Biochemist: The target is a conserved protein from Micrococcales containing a Zn-ribbon-like motif, possibly RNA-binding.

Target sequence: MTFEFVAGNLALDFVATVAERRTTAVERVPTPEALARWFADAGVVDAPPPVDDTGHREALRLRETIWQLITTDPGEPLDADAVRRLQRHAAAPLPVAVLATDRAVTTTGDLSGCLAAVARAAVDAFRPENARHLKWCEGTDCTRPFLDASRAFNRRWCGMAGCGDRAKAAAYRARKRTGRGAPQVL

Starting minibinder sequence: MEYSKENYKIVKAEARQAMKENDDDPEIIMLFGYLQHIFLVFIGKGNPEGARYKLGIFIEKFEAWKAKQ

Modelled complex:
């Protein structure tokens, strides 16, 4: 299994480790080992940290806390308990990047540090300059969030090599069927 | 269950209480976020039929979660 890092923010990519949340809700990090590998693949640390069952549950609780926060209606205050949980993780020390004289860079940290990195990325996503770029993928059944950094503010999908290609293929088939234009797609 | 502003409020209040009582369970937190996401994606885009359908699926998942408690 290959993880995708397309959101432009670590916390949004972490939320995306559950695919298709409204339908199949596919868990991409179902074990402590998969979660540890996710942090290494994300570049938070150079090697998977030790993760036990308690740490895995805590990480998923944080992931769902971030999901709760980013799905809150902009007109509502954020849930205070969710904010406190996020801030508790954010206060922990980050993984440490060490530069050696041979120009090698090694980043090490434990699970607490990896979760701190995620929590701080979530806080950063709420800064006004980032929050106004938050979008939801337009792919059918996709629930991936992302920060749209495109110049025209016109990104519609979490990735072209997946949801974008599927949407374009469906539109092409619809035009061929009707000869007029795309039919209503969900 | 048919989507309405009142039905959404009732269901959200129940799910919020369940989440408060089970704040160590990622599944109920995820379900609460799912409910909020329905509002953002379907209501904000003027798709009340999509919202109705997804609310029905939410209720099934929430009842299944309650049955496991």
């Amino acid at each position: 299994m290959t993880f995708e890092f397309v959101a432009g923010n670590l916390a949004l990519d972490f939320v995306a480790t559950v695919a298709e949340r409204r339908t199949t809700a596919v868990e991409r990090v179902p074990t402590p080992e998969a979660l540890a590998r996710w942090f290494a693949d994300a570049g938070v640390v150079d090697a998977p940290p030790p993760v036990d069952d308690t740490g895995h549950r805590e990480a998923l609780r944080l992931r769902e806390t971030i999901w709760q926060l980013i799905t809150t209606d902009p007109g509502e205050p954020l849930d205070a308990d969710a904010v406190r949980r996020l801030q508790r993780h954010a206060a922990a020390p980050l993984p440490v990047a060490v530069l050696a004289t041979d120009r090698a860079v090694t980043t090490t940290g434990d699970l607490s540090g990896c979760l701190a990195a995620v929590a701080r990325a979530a806080v950063d996503a709420f800064r006004p300059e980032n929050a106004r770029h938050l979008k939801w993928c337009e792919g059918t059944d996709c629930t991936r969030p992302f920060l749209d950094a495109s110049r025209a503010f016109n990104r519609r999908w979490c990735g072209m090599a997946g949801c974008g290609d599927r949407a374009k293929a469906a539109a092409y088939r619809a035009r061929k069927r009707t000869g007029r234009g795309a039919p209503q797609v969900l | 269950m048919e989507y309405s502003k009142e039905n959404y409020k009732i269901v959200k209040a129940e799910a919020r209480q369940a989440m408060k009582e089970n704040d160590d369970d990622p599944e109920i937190i995820m379900l609460f976020g799912y409910l909020q996401h329905i509002f953002l994606v379907f209501i904000g885009k003027g798709n009340p039929e999509g919202a109705r359908y997804k609310l029905g699926i939410f209720i099934e998942k929430f009842e299944a979660w309650k049955a496991k408690q």

Structural biologist: The interfaces are predicted, and every change in binding is computed from them rather than measured.

Biochemist: How does the first candidate, K54H in the binder's third helix, compare with the start?

Structural biologist: Predicted binding is far stronger, making it the incumbent. The lysine forms a salt bridge with the target's D141, but also puts a positive charge near the target's R22. Histidine, which is mostly neutral, gives up the bridge and rests against R22. Relief from that repulsion probably outweighs the lost attraction.

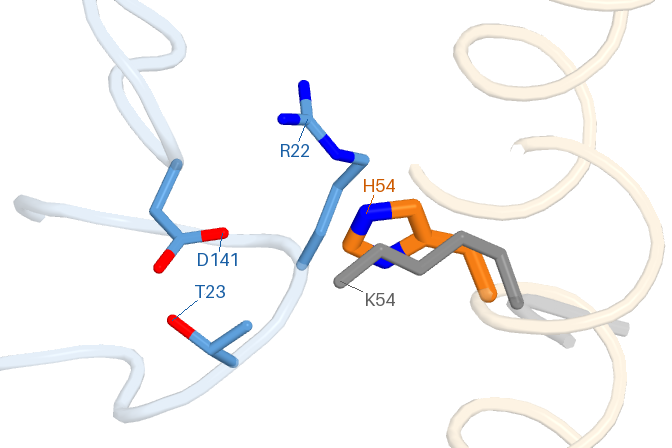
K54H is shown with the old side chain in gray, the new one in orange, and target residues R22, T23 and D141 in blue. Only one of the repeated predictions is pictured each time, with dashes for its possible hydrogen bonds; the discussion ignores those that don't recur across predictions.

Biochemist: What about I29V, in the second helix?

Structural biologist: It comes out behind in the prediction, so isoleucine stays. Both side chains lie against the target's E64, and the smaller valine also meets its R61. Nearby, however, the binder's P26 loses touch with the target's L60. Removing a carbon may alter how this end of the helix sits.

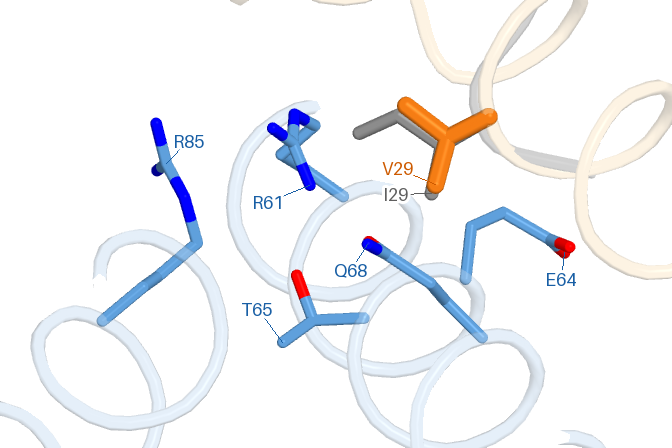
I29V is shown with target residues R61, E64, T65, Q68 and R85.

Biochemist: And G44K, in the loop after that helix?

Structural biologist: Predicted binding is improved, and K44 joins H54 in the incumbent. Glycine has no lasting contact with the target, whereas lysine makes a salt bridge to its D73. The binder's L40 also settles against that aspartate. This comparison alone cannot separate the value of the charge from that of replacing a flexible glycine.

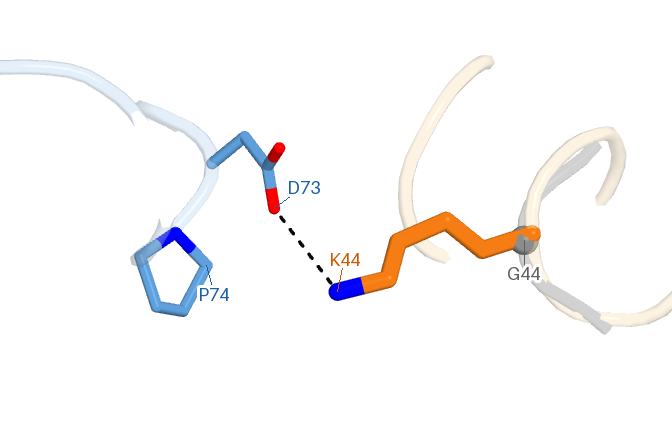
G44K is shown beside target residues D73 and P74.

Biochemist: What does F32Y do in the second helix?

Structural biologist: It leaves predicted binding essentially unchanged, and F32 is kept. Either aromatic ring leans on the target's Q68, and tyrosine's extra hydroxyl finds no new partner.

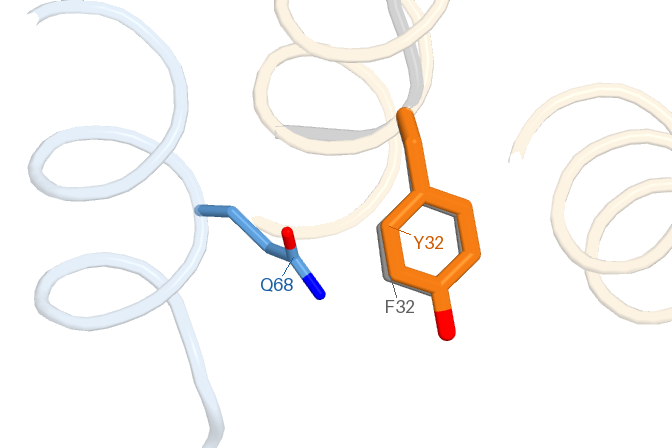
F32Y is shown with the target's Q68.

Biochemist: How does Y34N, on the same helix, fare?

Structural biologist: This candidate comes out ahead in the prediction. Tyrosine lies against the target's R22 and hydrogen-bonds to its backbone. Asparagine makes those contacts with the target's R21 instead and adds a hydrogen bond to its W67. The binder's I38 now meets R22, and its K61 rests on the target's T23. A smaller polar side chain seems to let the surfaces fit more closely. N34 is carried forward with H54 and K44.

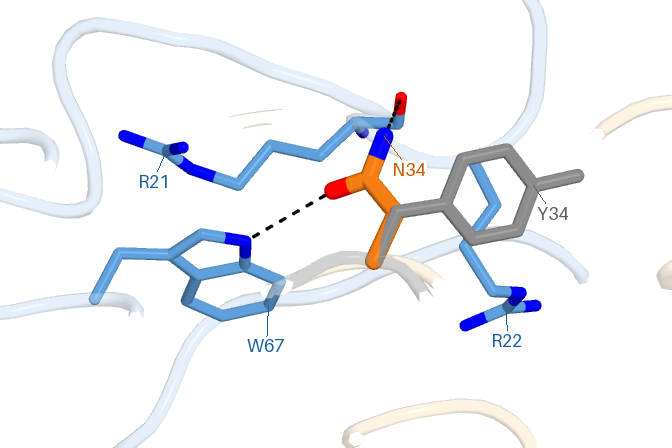
Y34N is shown among target residues R21, R22 and W67.

Biochemist: What happens with D24Y, in the loop between the first two helices?

Structural biologist: Predicted binding is about the same, so the incumbent stands. D24 uses its backbone to hydrogen-bond to the target's R57. With tyrosine, that bond goes to the target's R61, while the side chain lies against target residues D81 and R85 and hydrogen-bonds to the former. The binder's D23 meanwhile loses its hydrogen bond and salt bridge to R61, so gains and losses may cancel.

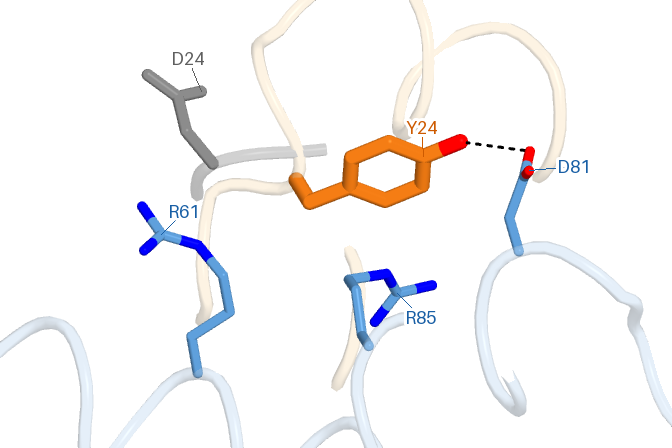
D24Y is shown with target residues R61, D81 and R85.

Biochemist: Back in the other loop, what about K44M?

Structural biologist: It comes out level in the prediction, and lysine stays. Methionine has no persistent partner on the target, and both the salt bridge to the target's D73 and the binder's L40 contact with it disappear. That argues against those contacts explaining the advantage over glycine. Having a side chain here may restrain the loop, though the contacts cannot establish that.

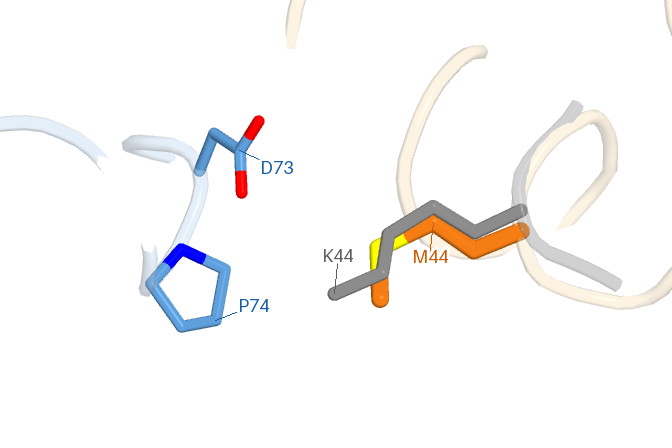
K44M is shown beside target residues D73 and P74.

Biochemist: And D23S, in the first loop?

Structural biologist: The swap is expected neither to help nor to hurt, and it is not kept. Serine preserves the backbone hydrogen bond to the target's R61 but cannot form aspartate's salt bridge with it. That charge pair appears to add little, as is common where water competes for the charges.

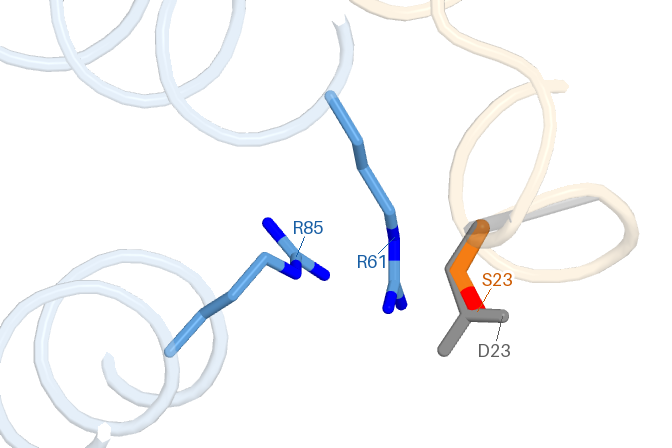
D23S is shown with target residues R61 and R85.

Biochemist: How does N34D compare with the incumbent?

Structural biologist: Predicted binding is practically unchanged, so N34 remains. Aspartate, similar in size, still touches the target's R21 and hydrogen-bonds to its W67. It loses the bond to the R21 backbone, which the binder's K61 picks up while ceasing to rest on the target's T23. The binder's M30 also loses its backbone bond to W67. Either short polar residue seems to suit this site, with no evident benefit from the charge.

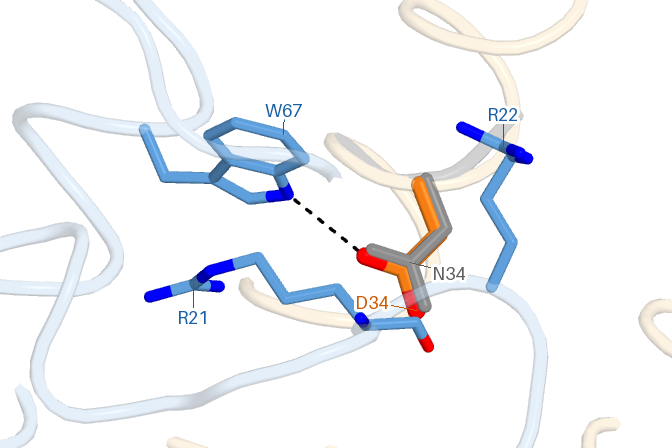
N34D is shown among target residues R21, R22 and W67.

Biochemist: What about F42Y, near the end of the second helix?

Structural biologist: The two are about even in the prediction, and phenylalanine is retained. Tyrosine keeps the ring against the target's R22 and adds a hydrogen bond to it. The binder's N34 also reaches R22, and its D23 pairs with the target's R85. The new hydrogen bond may only repay the cost of taking its partners out of water.

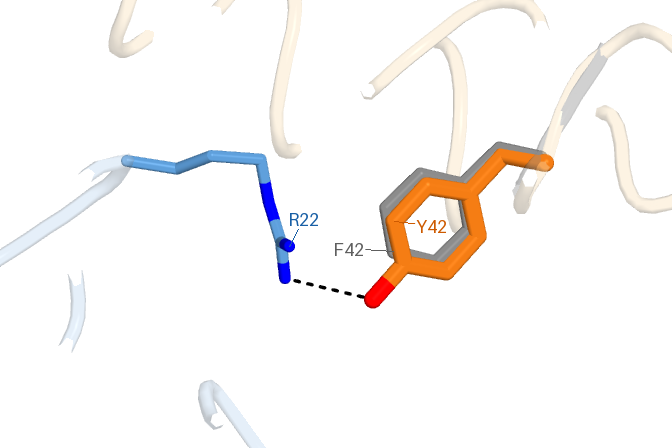
F42Y is shown with the target's R22.

Biochemist: What does D24A do in the first loop?

Structural biologist: Predicted binding holds steady, and the swap is set aside. The hydrogen bond to the target's R57 comes from the binder's backbone, so alanine can make it just as aspartate does.

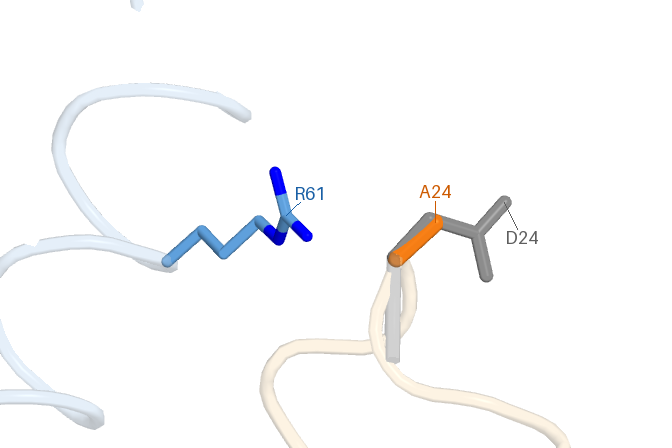
D24A is shown near the target's R61.

Biochemist: And a longer side chain there, with D24M?

Structural biologist: Predicted binding is again about the same, so D24 stays. Methionine keeps the backbone bond to the target's R57 and also lies along its R61. With aspartate, tyrosine, alanine and methionine all faring alike, this position appears to ask little of its side chain.

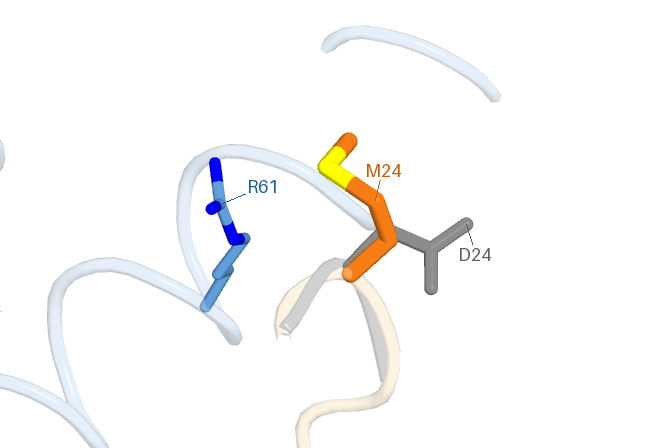
D24M is shown near the target's R61.

Biochemist: How does F39N, in the second helix, turn out?

Structural biologist: It roughly ties with the incumbent in the prediction and is not adopted. Phenylalanine rests against the target's D73, whereas asparagine hydrogen-bonds to it. On the binder, K44 gains close contact with D73 as L40 loses it, and N34 meets the target's R22. A polar contact seems able to stand in for the ring here.

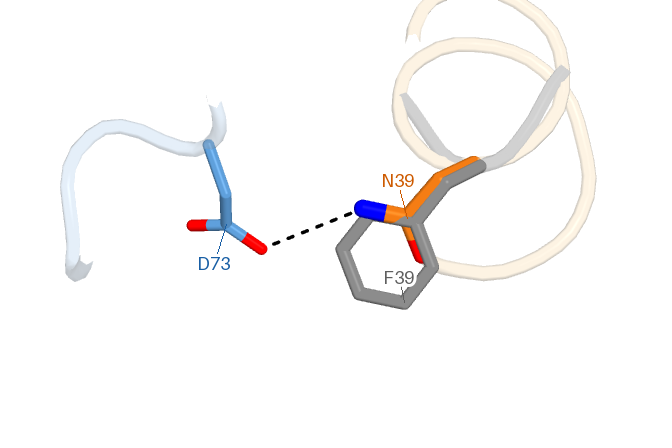
F39N is shown with the target's D73.

Biochemist: Returning to the third helix, what about H54S?

Structural biologist: Predicted binding is effectively unchanged, and histidine is kept. In the incumbent, H54 both lies against the target's R22 and hydrogen-bonds to it, while serine only grazes it. Since serine does about as well, the large advantage over lysine probably comes from removing a positive charge beside that arginine, more than from histidine's own contacts.

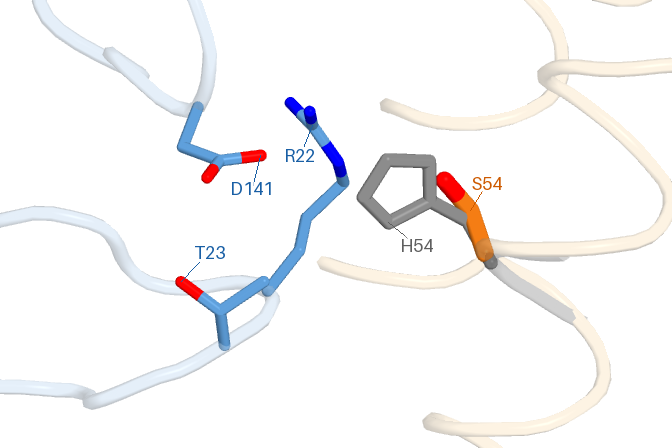
H54S is shown with target residues R22, T23 and D141.

Biochemist: What happens with H37Q, in the second helix?

Structural biologist: There is no real shift in predicted binding, so H37 stays. Glutamine preserves the hydrogen bond to the target's R22 and nestles among target residues W67, T71, W136 and T143, as histidine does. It no longer presses against R22, though the binder's N34 now does. Similar reach and hydrogen-bonding ability may explain the tolerance.

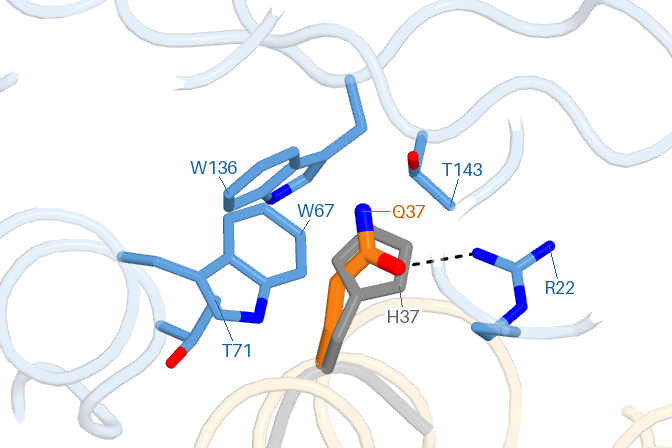
H37Q is shown among target residues R22, W67, T71, W136 and T143.

Biochemist: And P26K, at the beginning of that helix?

Structural biologist: The candidate comes out neither ahead nor behind in the prediction, and proline remains. In the incumbent, proline touches target residues R57, L60 and R61. Lysine keeps only L60 and brings its charge near the target's R63, while the binder's D24 loses its backbone bond to R57. The contacts do not explain why this carries no apparent cost.

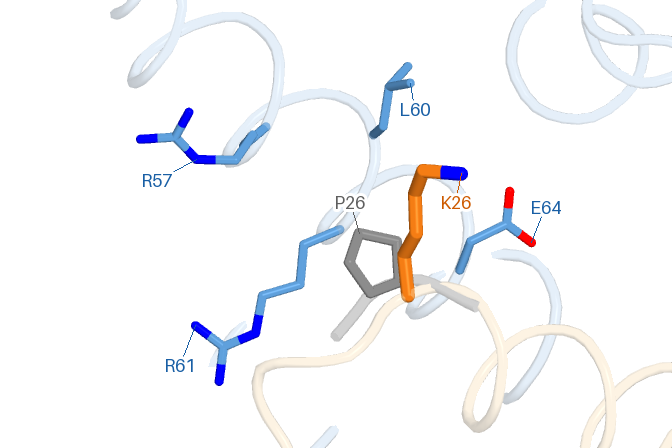
P26K is shown with target residues R57, L60, R61 and E64.

Biochemist: What does F32Y do now that the binder carries N34?

Structural biologist: Predicted binding is once more about unchanged, and phenylalanine stays. Either ring still sits on the target's Q68. Salt bridges appear elsewhere, from the binder's R16 and K20 to the target's D79 and D81 respectively, without a clear computed benefit.

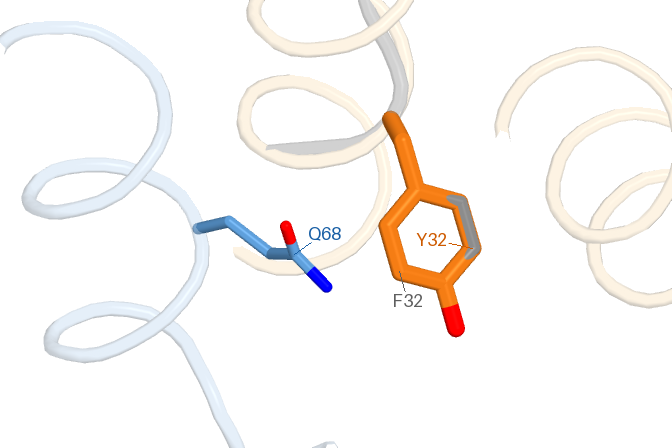
F32Y is shown beside the target's Q68.

Biochemist: Which design is best overall?

Structural biologist: The incumbent carrying Y34N, G44K and K54H, whose predicted binding is far stronger than the start's and whose interface is modelled with confidence.

Its sequence is: MEYSKENYKIVKAEARQAMKENDDDPEIIMLFGNLQHIFLVFIKKGNPEGARYHLGIFIEKFEAWKAKQ

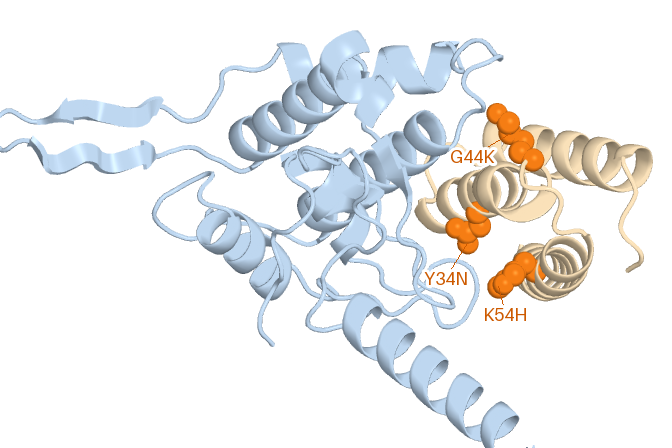
The whole final complex is shown with the target in pale blue, the binder in pale orange, and the side chains changed by Y34N, G44K and K54H as orange spheres.

Biochemist: So what does this target want from a binder?

Structural biologist: In the predictions, the binder's second helix carries most of the interface. Its I29 and M30 meet the target's E64, and its F32 meets the target's Q68. Binder residues G33, Q36, H37, L40 and V41 together cover the target's W67, T71 and W136. Several of these positions are never varied, so their preferences remain open. Isoleucine is favored over valine at 29, either phenylalanine or tyrosine serves at 32, and histidine or glutamine fits at 37.

The strongest preference lies beside the target's R22, where the predictions favor an uncharged residue, histidine or serine, at binder position 54. They also favor a short polar side chain at 34, asparagine or aspartate, reaching the target's R21 and W67, and lysine or methionine at 44. Binder positions 23, 24, 26, 39 and 42 tolerate the swaps tried, and an added salt bridge or hydrogen bond is no guarantee of stronger predicted binding. The choices to avoid, by these predictions, are valine at 29, tyrosine at 34, glycine at 44 and, above all, lysine at 54.